User: What chemical problem does this site pose? The target is an HPr family phosphocarrier protein from Lachnospiraceae, and the binder is a nanobody.

Target sequence: MSEIKIRLDADGIVDFVKAATECDFDIDVHCERIHVDGKSILGMMNMDLNHVLTVQYYGYSVRFEEMLARYAVA

Starting nanobody: QVQLQESGGGLVQAGGSLRLSCAASGTSSPILIAGWYRQAPGKERELVAGILNDGTAEYADSVKSRFTISRDNAKNTVYLQMNSLKPEDTAVYYCAALFRGLPPEPYWGQGTQVTVSS

A model of the two together, with the target as the first chain:
Amino acid sequence: MSEIKIRLDADGIVDFVKAATECDFDIDVHCERIHVDGKSILGMMNMDLNHVLTVQYYGYSVRFEEMLARYAVA
Amino acid sequence: QVQLQESGGGLVQAGGSLRLSCAASGTSSPILIAGWYRQAPGKERELVAGILNDGTAEYADSVKSRFTISRDNAKNTVYLQMNSLKPEDTAVYYCAALFRGLPPEPYWGQGTQVTVSS
């Protein structure tokens, strides 16, 4: 299982969903106890974007990893 | 001040059609992500359809093939075409959107009632 912390703005949500939808594995995004499907446009839009989001997944995609690196929190 | 204005709701017989509109005003910033939710009495609000700025769309299974989300970027407006309506589609429909360059919190309309009679 892979886990990374990110911060997204509105353009970041677009990048995230597009890259996530290309993956053939499930992607979970959560803040505290609220979980959404990382491939869901409306789910991701309703996350509290002023907070750091935790992304969890089991799988690998080079394009998804490159997108995540752009928004990673150090 | 940014506002989303919903229109097009009303009373319609089962099998009929309605077209909802959600127009953004009070900003020149484009909608990046928009969508429609609905809430029936006694139920939780549910996702209906979403659309990205490039036209990529998502639909709830319950409305797939019957509803079509679309957008007109020149008018900063999002539409929901609802065909083959069923009594189960009765709900208040809400538009929500995120805008480029504005705070990354969704803006919501006040909702429009759709009532489908049998």

Advisor: The site mixes oily and polar surfaces. Target helices present I13, V14, I41, L42 and M45 alongside the charged D11 and K18, while loops add D9, S40, L49 and N50. A binder has to cover the hydrophobic side chains without burying polar groups unpartnered. Every structure here, and every gain, loss or neutral effect, is a computational estimate rather than a measurement. Numbering runs sequentially along each chain, without an antibody scheme.

User: The first design is D54N+F99L. The binder's D54, in CDR2, forms a salt bridge with target K18, and F99, in CDR3, grazes target A10. Is the prediction gain, loss or no change?

Advisor: Essentially no change, so the starting design stays. N54 rests against K18 without the salt bridge, and L99 still only grazes A10. Binder E58 loses its hydrogen bond to S40, while binder L52, L98 and P106 pick up contacts with V17, A10 and M45, respectively. The extra packing may offset the polar losses.

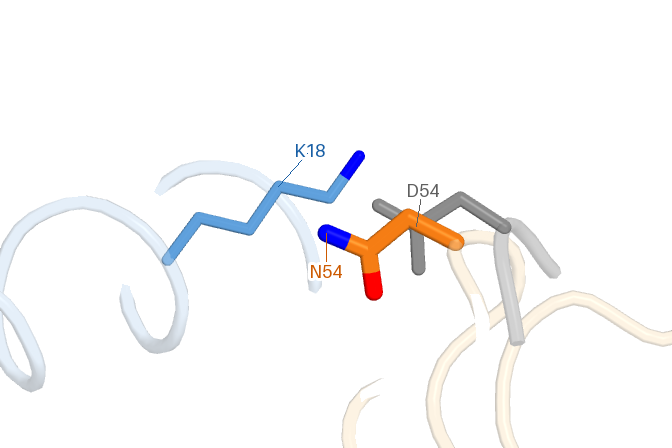
D54N beside target K18, with the old side chain gray, the new one orange and target residues blue. Only one of the repeated predictions is pictured each time, with dashes for its possible hydrogen bonds; some don't hold up in repeat predictions, and the text doesn't count them.

User: The binder's E58, in CDR2, lies against target S40 and I41 and hydrogen-bonds to S40 and the backbone of I41 and L42. Which way does E58K shift predicted affinity?

Advisor: Steeply downward, and no reliable binding arrangement emerges. Glutamate can accept hydrogen bonds from a serine hydroxyl and backbone NH groups. Lysine cannot, which probably removes an anchor.

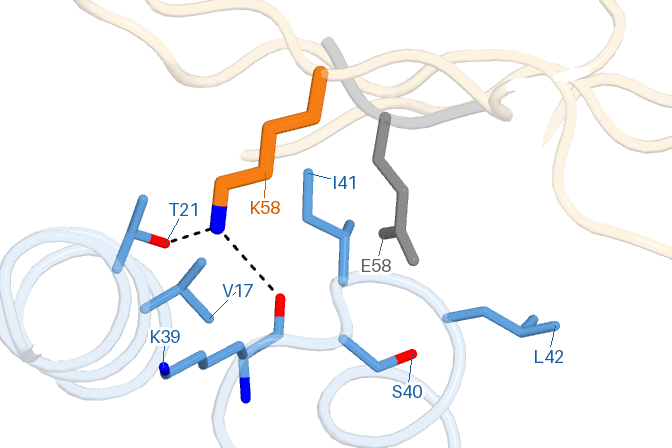
E58K with target S40, I41 and L42.

User: The binder's P104, in CDR3, touches target D9 and L49. Does P104A come out beneficial, detrimental or neutral?

Advisor: Neutral in the prediction, and it is not kept. Alanine touches the same residues, and framework Y37 gains contact with target M45. The proline ring seems dispensable here.

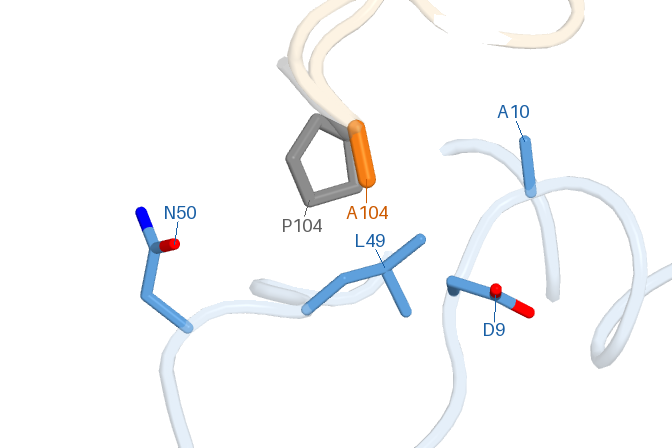
P104A with target D9, A10, L49 and N50.

User: L52T+P104F changes that same proline along with CDR2's L52, which sits against target I41. Gain, loss or no change?

Advisor: A predicted loss. T52 still touches I41, F104 keeps L49 but loses D9, and binder P106 reaches M45. Threonine may cover I41 less well, or phenylalanine may be too bulky, but this design cannot separate the two.

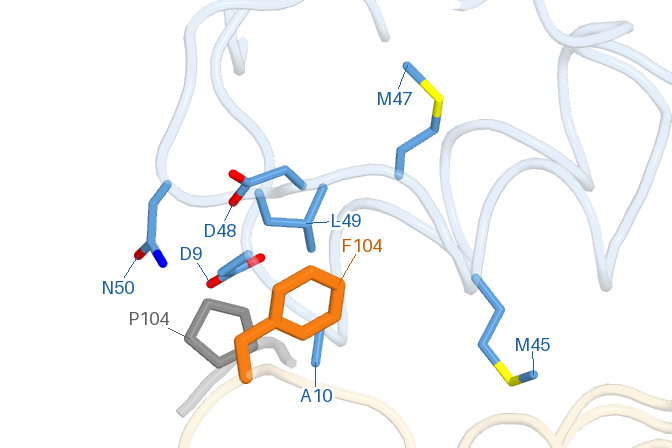
P104F with target D9, L49 and N50.

User: The binder's I33, in CDR1, nestles against target I13, V14 and M45. In which direction does I33W move affinity?

Advisor: Downward, by the prediction. Tryptophan keeps M45 and reaches I41 but gives up I13 and V14. Its broad, flat ring probably fits between these helices less well than a compact branched chain.

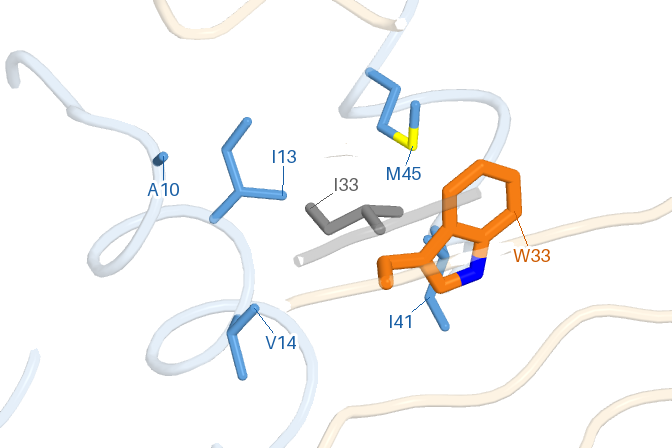
I33W among target I13, V14, I41 and M45.

User: In L32V+T56D, CDR1's L32 starts out touching target A10 and D11, while CDR2's T56 only brushes K18 and I41. Which label fits: beneficial, detrimental or neutral?

Advisor: Beneficial, as computed, and this becomes the best design so far. V32 keeps only A10, while D56 forms a salt bridge with K18. Binder L47 also gains contact with M45, and L98 with A10. Another carboxylate beside the lysine is a plausible reason, though neither swap is tried alone.

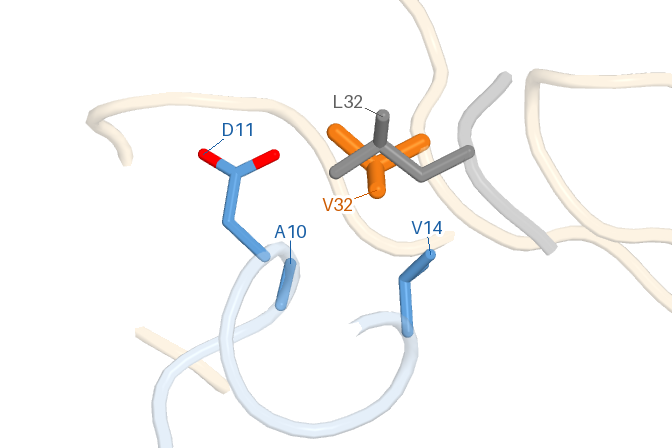
L32V with target A10, D11 and V14.

User: The binder's R100, in CDR3, lies against target D11 and forms a salt bridge with it. Gain, loss or no change from R100Y?

Advisor: The prediction is a loss. Tyrosine still touches D11 but has no positive charge to offer it, suggesting that the charge pairing matters beyond simple contact.

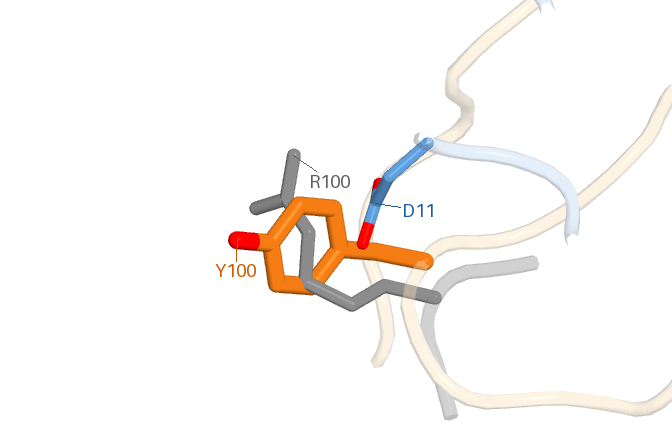
R100Y beside target D11.

User: The binder's P106, also in CDR3, has no consistent target contact in the best design so far. Which way is P106F expected to shift affinity?

Advisor: Upward, and it joins L32V+T56D in the best design so far. Phenylalanine reaches target M45. Methionine's flexible, polarizable side chain sits well against aromatic rings, so added hydrophobic burial is the likely reason.

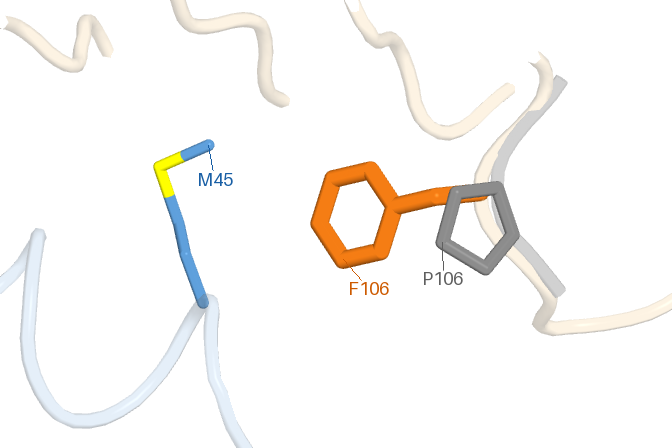
P106F beside target M45.

User: Binder D54 still has its salt bridge to target K18. Is D54Y beneficial, detrimental or neutral?

Advisor: It is predicted to be detrimental. Tyrosine lies against V14 and K18, but both its position's salt bridge and that of D56 disappear, while binder L52 shifts from V14 to V17. The ring may disturb the arrangement around the lysine. The smaller asparagine is tolerated earlier, though alongside F99L and before D56 is present.

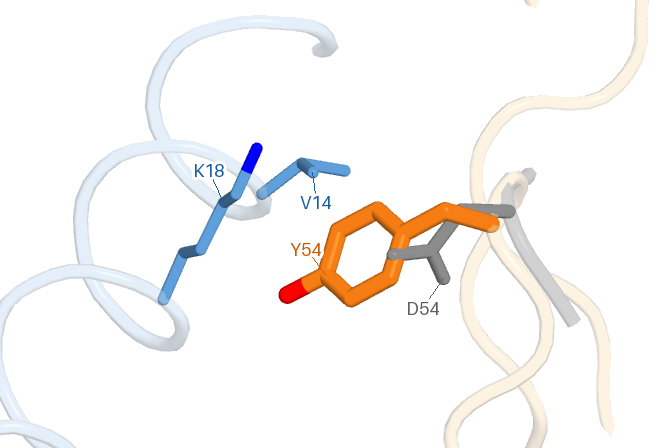
D54Y with target V14 and K18.

User: F106G removes the binder's ring that rests on target M45. Gain, loss or no change?

Advisor: A computed loss. Glycine makes no lasting target contact, and a new touch between binder V32 and target D11 does not compensate. Phenylalanine outperforms both proline and glycine, consistent with a benefit from covering M45, although glycine may also loosen the loop.

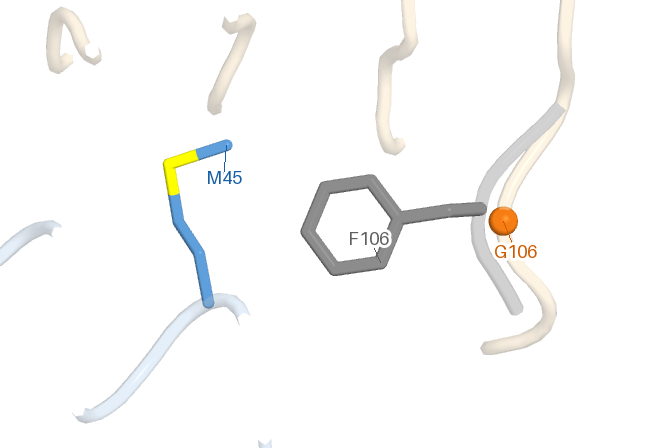
F106G beside target M45.

User: The binder's G35, in CDR1, just grazes target M45. In which direction does G35Q take predicted affinity?

Advisor: Sharply downward. Glutamine contacts M45, but binder L47 loses that residue and E58 loses its packing against S40. Hydrogen bonds gained from binder Y37 to N46 and from E58 to the L42 backbone do not rescue it. A polar side chain probably crowds a space that M45 needs.

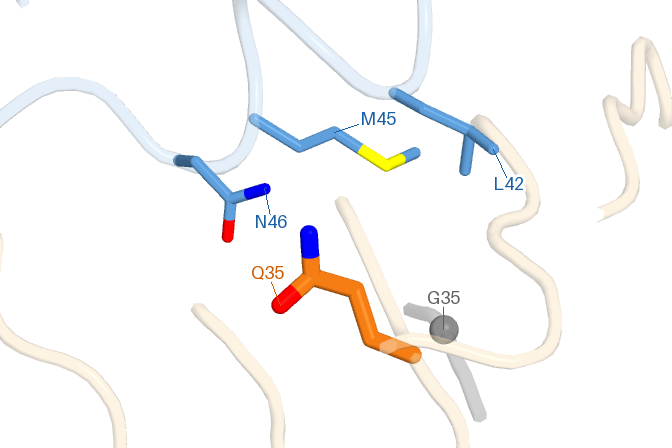
G35Q with target L42, M45 and N46.

User: The binder's G50, in CDR2, makes glancing contact with target I41, L42 and M45. Beneficial, detrimental or neutral for G50K?

Advisor: Strongly detrimental in the prediction, with no dependable model of the complex. Lysine would probably push a long, charged chain into a tight hydrophobic patch, though size and charge cannot be told apart here.

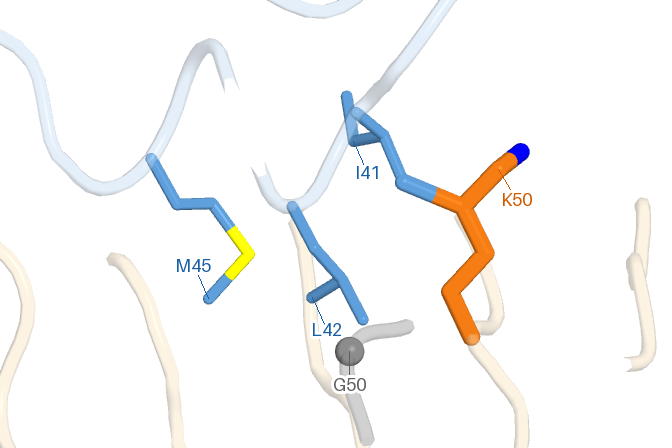
G50K with target I41, L42 and M45.

User: G35N places a shorter amide at the binder glycine that skims target M45. Gain, loss or no change?

Advisor: A large predicted loss. Asparagine touches M45, and binder L47 again loses it. E58 gains a hydrogen bond to the L42 backbone but loses both its packing and its hydrogen bond with S40. Both amides fare badly, suggesting little tolerance for bulk or polarity here.

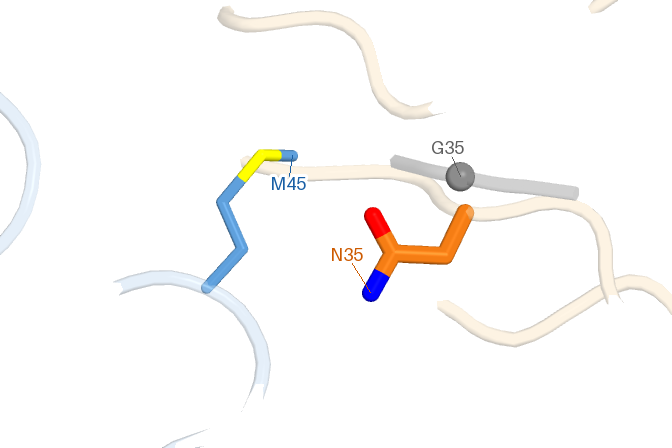
G35N beside target M45.

User: The binder's V32 touches only target A10. Which way does V32M move affinity?

Advisor: Upward, according to the prediction, and it is carried into the best design so far. Methionine spans A10, D11 and V14. Binder I33 gains I41, while L52 lets go of V14. The longer, flexible chain probably follows the helix surface better than valine does.

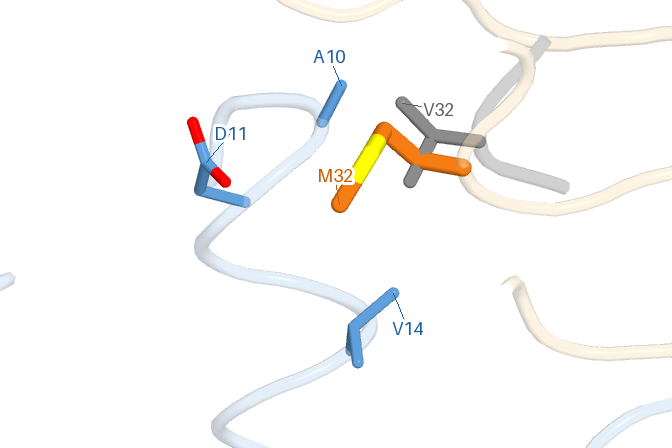
V32M with target A10, D11 and V14.

User: The binder's E105, in CDR3, hydrogen-bonds to target N50 in the starting design but now only brushes it. How would you label E105R: beneficial, detrimental or neutral?

Advisor: Neutral, as modelled, so it is not adopted. Arginine also just brushes N50, and binder L98 gains contact with L49. Tolerance of a charge reversal suggests a peripheral position without a strong partner.

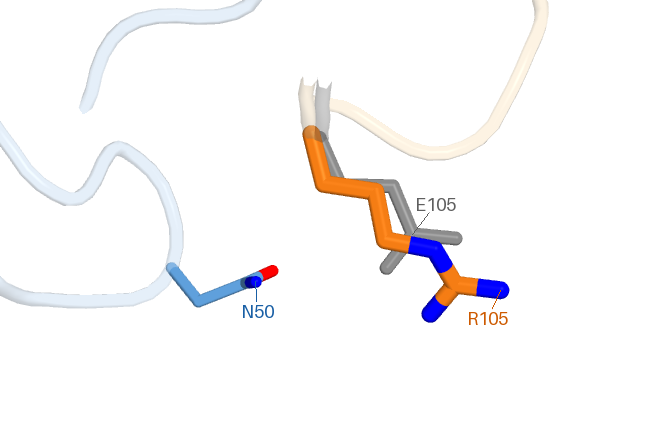
E105R beside target N50.

User: E105L puts a hydrophobic side chain at that same light contact with target N50. Gain, loss or no change?

Advisor: No real change is predicted, and glutamate stays. Leucine does settle against N50, but covering a polar loop residue probably earns little. Acidic, basic and hydrophobic side chains all fare similarly here.

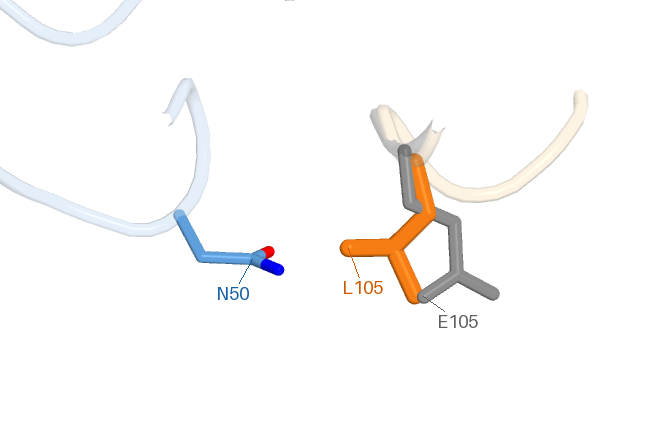
E105L beside target N50.

User: Which design is best overall?

Advisor: The one carrying L32M+T56D+P106F. It is predicted to bind far better than the start, and its interface is modelled with confidence.

Final nanobody: QVQLQESGGGLVQAGGSLRLSCAASGTSSPIMIAGWYRQAPGKERELVAGILNDGDAEYADSVKSRFTISRDNAKNTVYLQMNSLKPEDTAVYYCAALFRGLPPEFYWGQGTQVTVSS

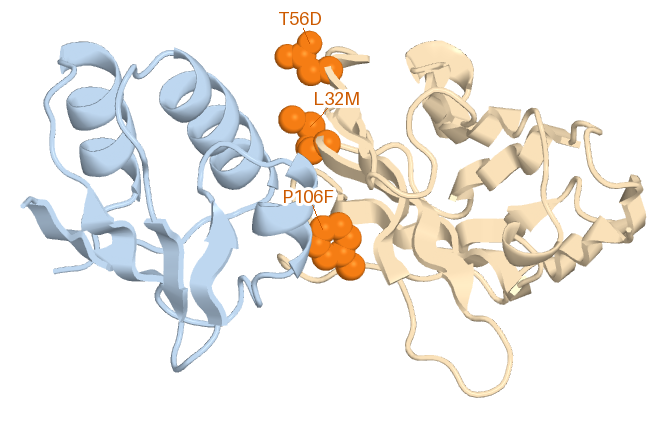
The whole final complex, with the target pale blue, the binder pale orange and side chains that differ from the start shown as orange spheres.

User: What does this target want from a binder?

Advisor: The predictions favor well-fitted hydrophobic side chains with complementary charges around them. On the binder, that means flexible M32 along target A10, D11 and V14, compact I33 against I13, I41 and M45, and aromatic F106 over M45. Binder L47, L52 and L98 add nonpolar contacts, though none is changed alone.

For the polar groups, they favor a hydrogen-bond acceptor, E58, facing target S40 and the I41 backbone, acidic D54 and D56 around K18, and basic R100 opposite D11. Binder position 105 is permissive, and 104 tolerates alanine.

They disfavor lysine at 58, tryptophan at 33, tyrosine in place of the charges at 54 or 100, and glycine at 106. They also favor keeping binder G35 and G50, where the larger polar or charged replacements bring heavy predicted losses, probably because the target's hydrophobic side chains need that room.